The target is a phage tail terminator protein from Zoogloea sp.

Target sequence: MIPDLPSVVTARLRAECAVLRDVGSAAGLDAVEDHLAAVPAAYVIPLAERPTEPPTAAQFSQLVDVAVGVVVVVSNASAYGERDISELVAVRRAVFAALLSWVPEGCLQGFAFGGGCLIKLSNNLLWWQDDFVTNYQEVL

Starting antibody Fv, with each chain numbered sequentially: VH: QVQLQESGPGLVKPSQTLSLTCTVSGYFIDEIFYENWIRQHPGKGLEWIGYITLFDEAVYNPSLKSRVTISRDTSKNQFSLKLSSVTAADTAVYYCARRVLFNYYWGQGTLVTVSS VL: DVVMTQSPLSLPVTLGQPASISCRSSQSDLDGLEPYSIEWFQQRPGQSPRLLIYGGSNRASGVPDRFSGSGSGTDFTLKISRVEAEDVGVYYCYQNVLFLQTFGQGTKLEIK

Backbone model:
């Protein structure tokens, strides 16, 4: 059985990403906003788990795909009418370096990047989510 | 599965506003997604128009930004495209699409012709 | 301001043979994140596009393993290890960059 993956990822980001002023985990996006203390920050949220289809009725185990979202929050800097994305890029690079190909305890493969998108844009803050996917073996 | 369907007038006169609605139906699990509008001119490739996030943040193709508005109506599971001051160059098949973690769900597309 | 350039624009392939499509991006300020912003789409004749590859190299749900994506810097490649009749269509690379999304011109794959 896989441990609390958001907690494991949070610990990894705290250890590996010096650029982050705050790192935490949350049950979902709504909870992240309530706990924001400092930027740049990253918050790990649980996403979907997806078991593979068994080929026969007599399966002893199954492979489960699992994903987490890493919500990055940076200053929404605006200079001369343009958004400065350099802090977002630097923070995302640090997160990618910490997570890609790293095999969390209890997982069978390293994280792969699952896509990203803009979450929220306010006067002061830019919120971006990157998704990361791994898998584990579940004994039935 | 998630299904998307475009609706709206197929013929629009020059200088008017092109208005399309995408209705989203089907079952989905709690996911992050964003809704896109993409168009394809006759015999040509795809052009991204813009997207809107589930937090109502819209992002537009710079070439269209001055004329485009994308909005959501969550009570109806719909999102909309408005493109103002249209010309014949805006004649295209218009697609709506939802991007999710592992996939991209596309509508079937609707042809909009701009002609007097 | 981002331009995605595909090569070739027309790709006739013998059934069962490999195919390779290149895409180059003018976007270079992502400090090595550029490959992760790349997606590939397939549009079969008369159909809507569908996602093949996301996040640079991940196959979307239901996509056969003969499709693979790779890249580094600003150069990206979609490979089909063994072309089948159902692979006929137009292939687009697409870059998902903050505040700007851009399709390539498309590559028409045909069986010769």
């Amino acid at each position: 059985m896989i441990p609390d993956l958001p907690s494991v990822v949070t610990a990894r980001l705290r250890a590996e990403c010096a650029v982050l002023r705050d790192v935490g985990s949350a049950a979902g996006l709504d909870a992240v906003e309530d706990h924001l203390a400092a930027v740049p920050a990253a918050y790990v949220i649980p996403l979907a788990e997806r078991p593979t289809e068994p080929p026969t009725a007599a399966q002893f185990s199954q492979l489960v795909d699992v994903a987490v979202g890493v919500v990055v929050v940076v200053s929404n800097a605006s200079a001369y009418g343009e958004r400065d994305i350099s802090e977002l890029v630097a923070v995302r690079r640090a997160v990618f370096a910490a997570l890609l190909s790293w095999v969390p305890e209890g997982c069978l493969q390293g994280f792969a990047f699952g896509g990203g998108c803009l979450i929220k844009l306010s006067n002061n803050l830019l919120w971006w989510q990157d998704d990361f996917v791994t898998n584990y073996q579940e004994v039935l | 599965q998630v299904q998307l369907q475009e609706s709206g007038p197929g013929l629009v006169k020059p200088s008017q506003t092109l208005s399309l609605t995408c209705t989203v139906s089907g079952y989905f699990i709690d996911e992050i997604f964003y809704e896109n509008w993409i168009r394809q001119h006759p015999g040509k490739g795809l052009e991204w128009i813009g997207y809107i996030t589930l937090f109502d943040e819209a992002v537009y193709n710079p070439s269209l930004k001055s004329r485009v508005t994308i909005s959501r109506d969550t009570s109806k599971n719909q999102f909309s495209l408005k493109l103002s001051s249209v010309t014949a160059a805006d004649t295209a098949v218009y697609y709506c699409a939802r991007r999710v973690l592992f996939n991209y769900y596309w509508g079937q597309g609707t042809l909009v012709t701009v002609s007097s | 301001d981002v331009v995605m350039t595909q090569s070739p624009l027309s790709l006739p392939v013998t059934l069962g043979q490999p195919a390779s499509i290149s895409c180059r991006s003018s976007q270079s300020d992502l400090d090595g994140l550029e490959p992760y912003s790349i997606e590939w789409f397939q549009q079969r004749p008369g159909q809507s596009p569908r996602l093949l590859i996301y996040g640079g190299s991940n196959r979307a749900s239901g996509v056969p393993d003969r499709f693979s994506g790779s890249g580094s810097g600003t150069d990206f490649t979609l490979k089909i290890s063994r072309v089948e009749a159902e692979d006929v269509g137009v292939y687009y690379c697409y870059q998902n960059v903050l505040f700007l999304q851009t399709f390539g011109q498309g590559t028409k794959l045909e069986i010769k």

All structures and binding outcomes here are computer predictions, not measurements.

In this binder, light L33R is predicted to reduce binding. Light Leu33 packs against target Arg92, Arg93 and Phe96, whereas the arginine loses that packing and brings a positive charge close to Arg93. Lost nonpolar contact and charge repulsion probably outweigh the new contacts made by heavy Val59 and light Leu98. The starting design remains the parent sequence.

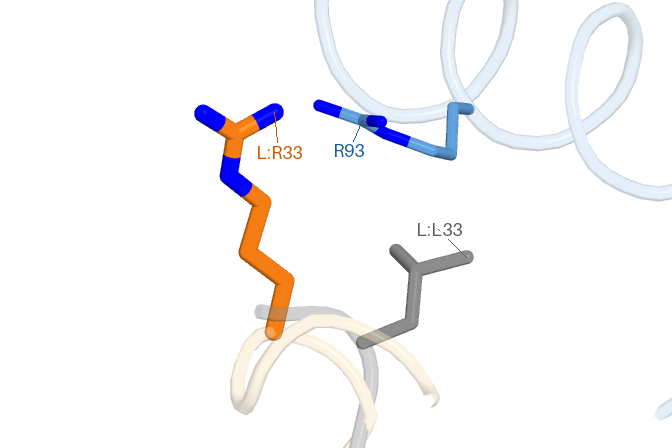
Light L33R near target Arg93, with the old binder overlaid on the new pose (old side chain gray, new orange, target residues blue). Throughout, dashed lines are the polar contacts of just the one model drawn; the discussion ignores those that don't recur across predictions.

As for heavy Y34I+T53Q with light D31Y+N96T, the binder is expected to bind far worse. In the parent, heavy Tyr34 rests on target Cys117, light Asp31 contacts target Val89 and Arg93, and light Asn96 hydrogen-bonds to the backbone of target Gly116. The variant has no reliable pose, so the loss cannot be traced to any one contact, and it is discarded.

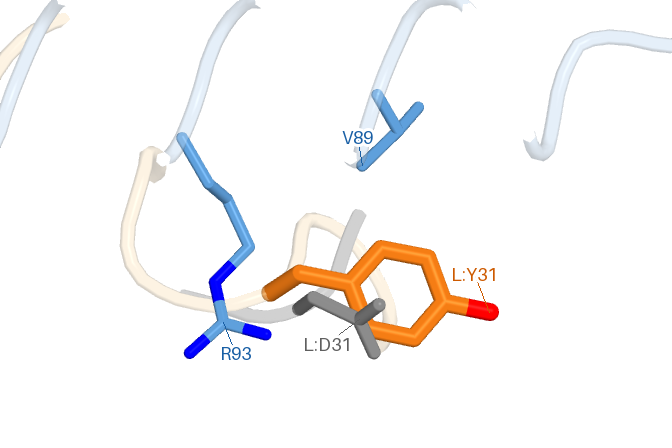
Light D31Y with target Val89 and Arg93.

Assuming the binder acquires heavy T53L+F55D and light L30M+Y54T, the modelled complex is about as stable as before. Heavy Leu53 packs along target residues 118–121, which the threonine hardly reaches. Heavy Asp55 trades phenylalanine's contacts with target Leu29 and Ile119 for contact with Lys120 and a hydrogen bond to the Leu121 backbone. However, heavy Glu57 loses its contacts, and light Thr54 only grazes target Gly114. Gains and losses seem to cancel, and the parent stays.

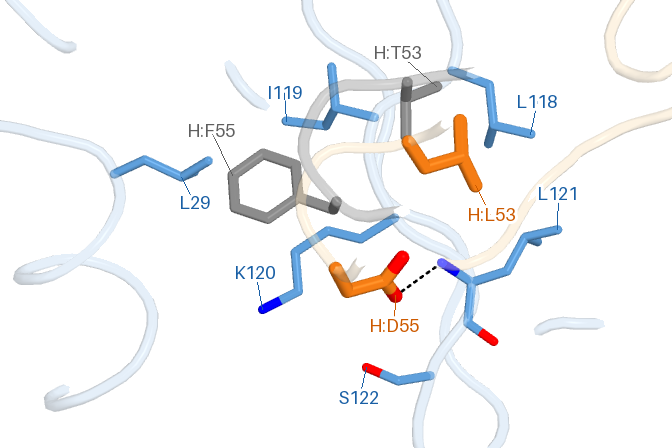
Heavy F55D+T53L with target Leu29 and Leu118 through Ser122.

With light D29L+L33P+Y36I+L98Q applied, predicted binding is reduced. Light Pro33 only brushes target Arg93, light Ile36 loses tyrosine's packing on target Phe96, Leu100 and Phe113, and light Gln98 loses leucine's hold on target Ile85 and Trp128. The pose shifts, and its new contacts apparently cannot make up for three lost hydrophobic anchors. The variant is dropped.

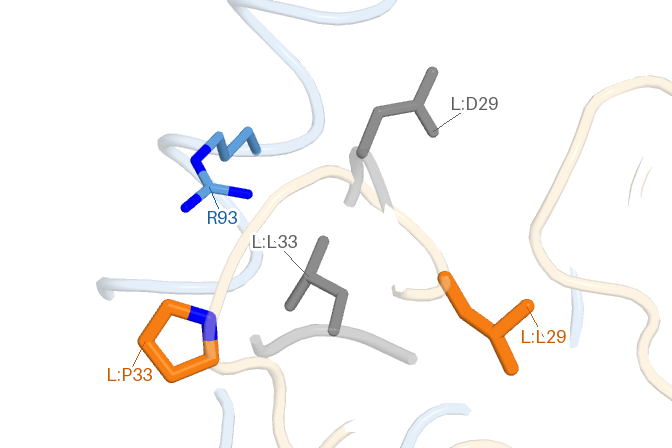
Light L33P+D29L near target Arg93, with the old binder overlaid on the new pose.

Heavy I32S+Y34V with light G32S+L33D is expected to weaken the complex. Heavy Val34 still reaches target Cys117, but heavy Ser32 loses isoleucine's packing on target Leu29 and Gln129. Light Asp33 makes no lasting contact, although its charge might seem suited to target Arg92 and Arg93. Exchanging two nonpolar side chains for short polar ones is a plausible cause, and the parent is retained.

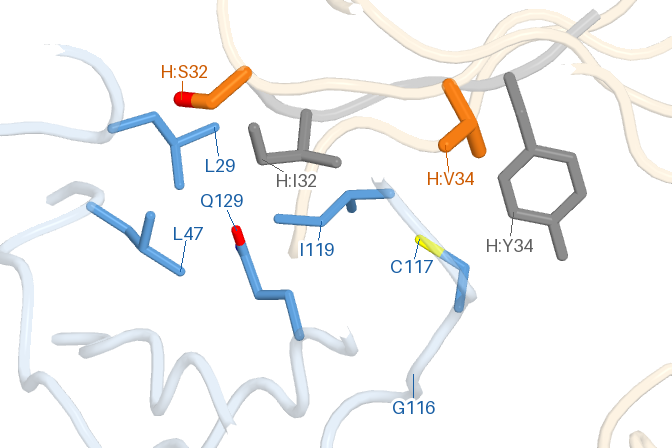
Heavy I32S+Y34V with target Leu29, Leu47, Gly116, Cys117, Ile119 and Gln129.

In this binder, heavy F33Y leaves predicted binding essentially unaltered. Neither ring contacts the target consistently, so the added hydroxyl has no evident partner. Light Phe99 gains contact with target Trp128 without a clear benefit, and the replacement is not kept.

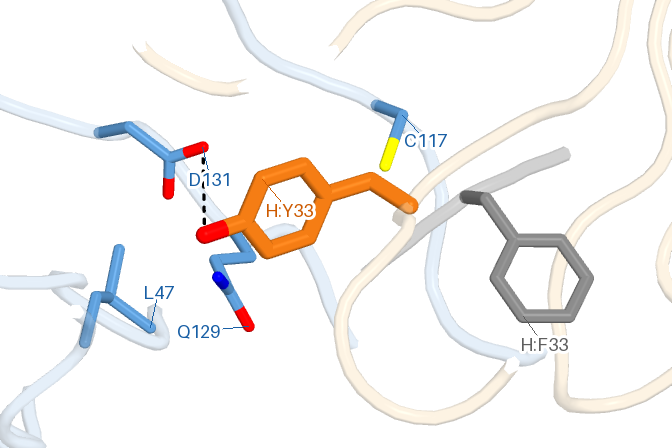
Heavy F33Y with target Leu47, Cys117, Gln129 and Asp131.

As for light Y36I+G55T+N96L+F99W, the binder ends up with far worse predicted binding. No dependable pose emerges. The replacements remove the light Tyr36 ring, eliminate the light Asn96 amide that bonds to target Gly116, and enlarge light Phe99, which lies against target Arg83 and Ile85. Any of these could contribute, and none is carried forward.

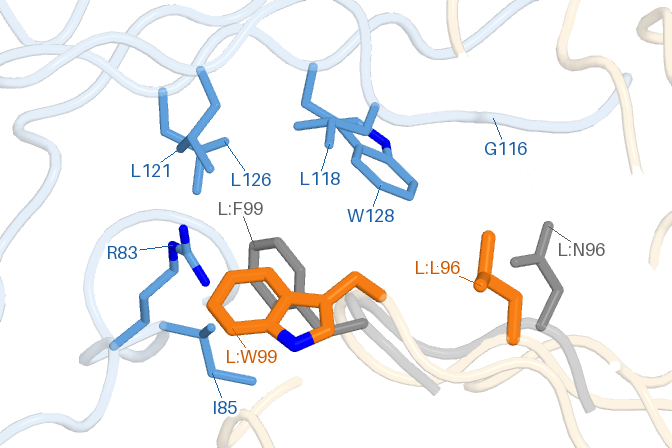
Light F99W+N96L, overlaid on the earlier pose, with target Arg83, Ile85, Gly116, Leu118, Leu121, Leu126 and Trp128.

Assuming the binder acquires heavy F55Y+R99A and light G32A+Y36Q, the complex is predicted to be less stable. Heavy Tyr55 and light Gln36 keep their predecessors' packing partners, light Ala32 packs on target Arg93, and heavy Ala99 gives up only a marginal contact with target Gly114. These local changes explain little. The loss of hydrogen bonds from light Asp31 to target Arg93 and from light Asn58 to target Phe113 may matter more. The parent is unchanged.

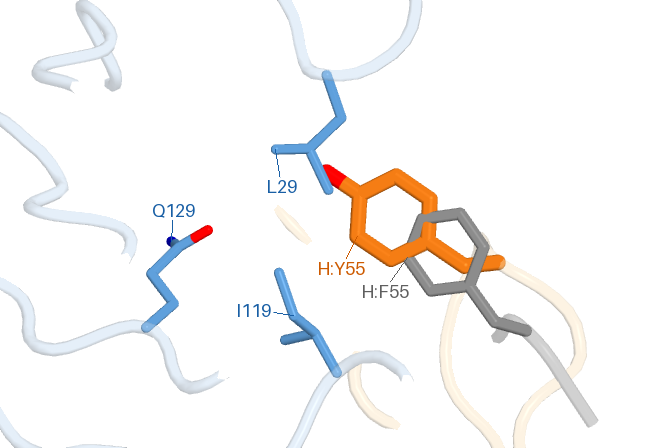
Heavy F55Y with target Leu29, Ile119 and Gln129.

With heavy E57L applied, binding to the target is predicted to be enhanced. In CDR-H2, Glu57 lies against target Lys120 and Leu121, and leucine extends this contact to Leu118 and Ile119. Despite the lysine, this strand is largely hydrophobic, and covering it with a nonpolar side chain is likely more favorable than placing a carboxylate there. This variant becomes the parent sequence.

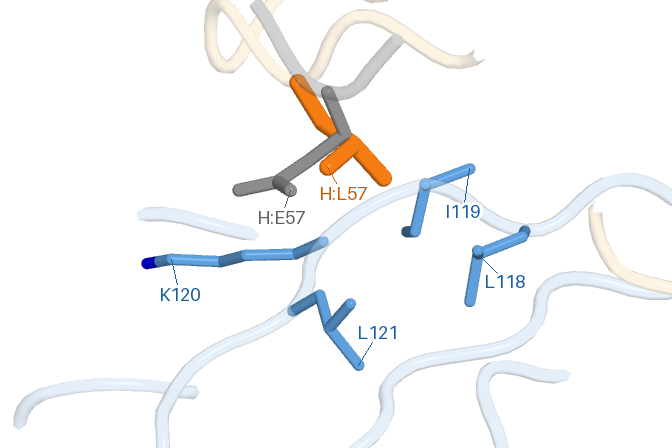
Heavy E57L with target Leu118, Ile119, Lys120 and Leu121.

Heavy F33Y, applied to this new parent, is expected to weaken the complex. The position still has no stable target contact. Elsewhere, heavy Glu31 gains a salt bridge with target Arg50, while heavy Tyr51 loses its hydrogen bond to the target Leu118 backbone and light Asp31 loses packing on target Arg93. Any effect appears indirect, and the replacement is set aside.

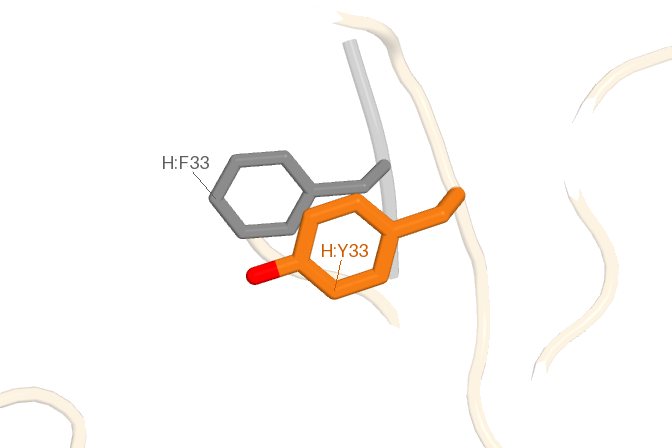
Heavy F33Y, with no target residue near enough to be drawn.

In this binder, heavy Y34P+L54N with light E34I+N58R boosts predicted binding. Light Asn58 bonds to the backbone of target Phe113, whereas the longer arginine packs on target Gln109 and Ala112 and bonds to the Gly110 backbone. Heavy Pro34 preserves contact with target Cys117, and the other two positions stay off the interface. Light Ser37, Val97 and Phe99 gain contacts, while light Asp31 and Tyr36 lose some. The arginine's reach is a plausible contributor, but no replacement is tested alone. All four enter the parent sequence.

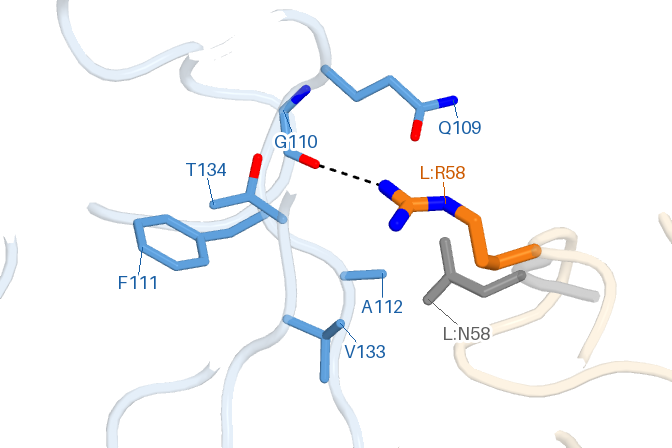
Light N58R with target Gln109 through Ala112, Val133 and Thr134, with the old binder overlaid on the new pose.

As for heavy F55R+L57F with light D31N+G55M, the binder is expected to bind about as well as before. Heavy Arg55 keeps contact with target Leu29 and forms salt bridges with Asp30 and Glu33, but sits near the like-charged Lys120. Heavy Phe57 covers the same strand as leucine. Light Met55 packs on target Leu100, Ala112 and Phe113 but lacks glycine's backbone hydrogen bond to Phe113. These trades appear to balance, and the parent stands.

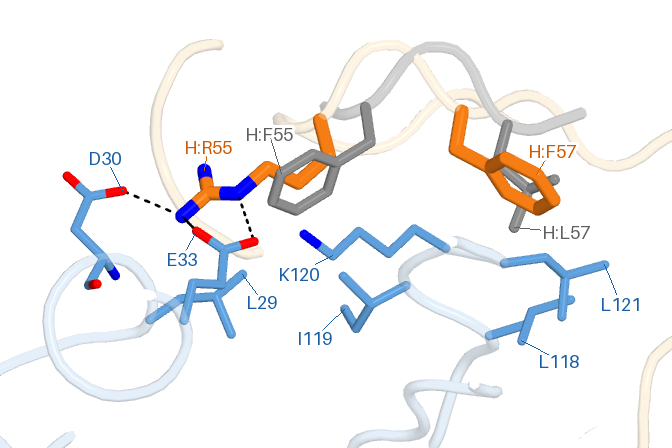
Heavy F55R+L57F with target Leu29, Asp30, Glu33 and Leu118 through Leu121.

Assuming the current parent acquires heavy F33Y, the modelled complex is about as stable as before. Phenylalanine grazes target Asp131, and tyrosine adds only a faint contact with Leu47. The hydroxyl again brings no apparent advantage and is not adopted.

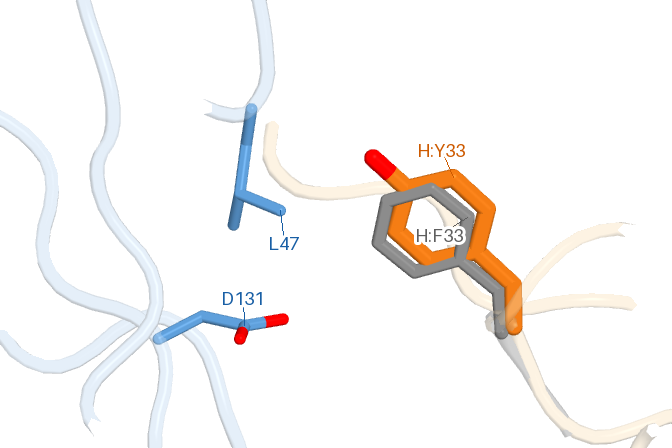
Heavy F33Y with target Leu47 and Asp131.

With heavy N103K and light G32N+N96I+F99W applied, predicted binding is greatly reduced. Heavy Lys103 places a positive charge near target Arg50, which may repel it. Light Trp99 keeps phenylalanine's contacts with target Ile85, Leu118 and Trp128 but loses Arg83. Light Ile96 no longer brushes target Gly116, and light Ser37 loses its packing on target Phe113. These modest contact changes do not fully explain so large a drop. The variant is rejected.

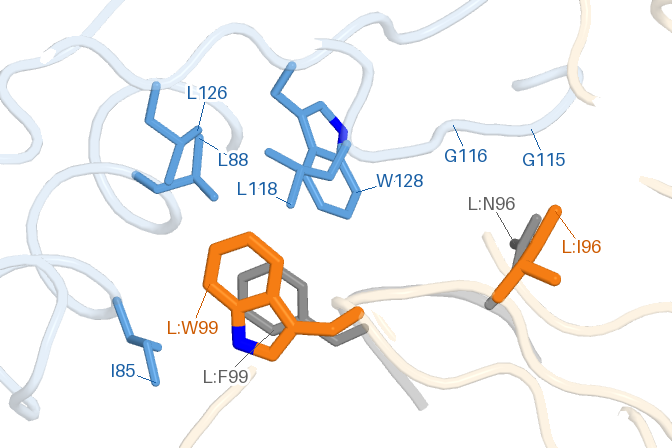
Light F99W+N96I with target Ile85, Leu88, Gly115, Gly116, Leu118, Leu126 and Trp128.

Heavy I32S+P34V+F102W with light L33D is expected to weaken the complex. Heavy Trp102 covers much the same surface as phenylalanine, gaining target Ala48 and losing Val66, and heavy Val34 still meets target Cys117. Light Asp33 again abandons target Arg92, Arg93 and Phe96, and its neighbors light Leu30 and Tyr36 lose packing too. Disengagement of this part of CDR-L1 is a likely cause, and the parent is kept.

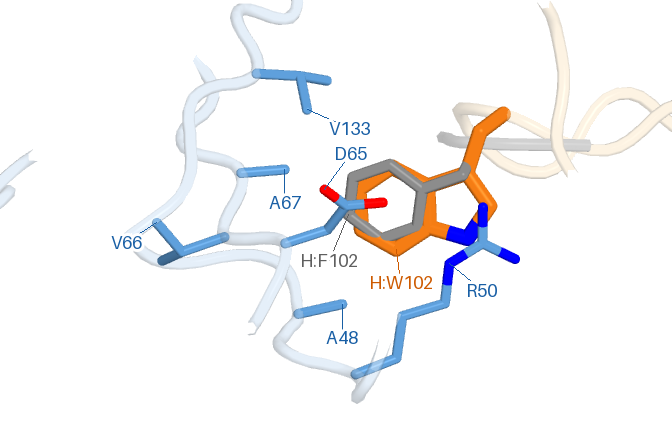
Heavy F102W with target Ala48, Arg50, Asp65, Val66, Ala67 and Val133.

The best design carries heavy Y34P+L54N+E57L and light E34I+N58R. It has a confidently modelled interface and is predicted to bind far better than the starting design.

Final sequence: VH: QVQLQESGPGLVKPSQTLSLTCTVSGYFIDEIFPENWIRQHPGKGLEWIGYITNFDLAVYNPSLKSRVTISRDTSKNQFSLKLSSVTAADTAVYYCARRVLFNYYWGQGTLVTVSS VL: DVVMTQSPLSLPVTLGQPASISCRSSQSDLDGLIPYSIEWFQQRPGQSPRLLIYGGSRRASGVPDRFSGSGSGTDFTLKISRVEAEDVGVYYCYQNVLFLQTFGQGTKLEIK

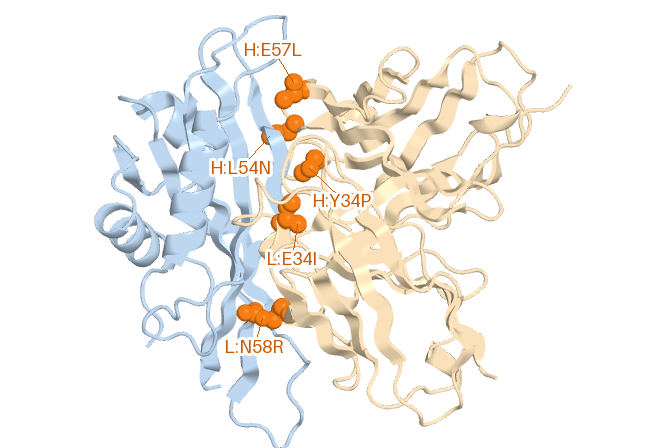
The final complex, with the target pale blue, the binder pale orange and side chains that differ from the start as orange spheres.

The predictions favor nonpolar coverage of the target's exposed strands and helices, supported by hydrogen bonds to its backbone. The clearest preference is for a hydrophobic residue at heavy 57, against target residues 118–121: leucine improves on glutamate by itself, and phenylalanine appears tolerated. Light 33 favors leucine against target Arg92, Arg93 and Phe96, since every variant with arginine, aspartate or proline there fares worse.

The rest of the final interface rests on heavy Leu101 and Phe102 around target Ala67, Asp131 and Val133, light Tyr36 on target Phe96 and Leu100, and light Leu98 and Phe99 around target Ile85. Heavy Tyr51, heavy Arg99 and light Arg58 bond to the backbone of target Leu118, Gly114 and Gly110, respectively, although the benefit of light Arg58 is seen only in combination. Heavy 55 appears to accept varied chemistry, and tyrosine at heavy 33 offers no gain.

The predictions argue against adding positive charge beside target Arg93 and, less certainly, Arg50, and against exchanging nonpolar anchors for short polar residues. Light Asn96 and Phe99 are best retained: every variant replacing the former or placing tryptophan at the latter is predicted to bind far worse, though neither change is tested alone.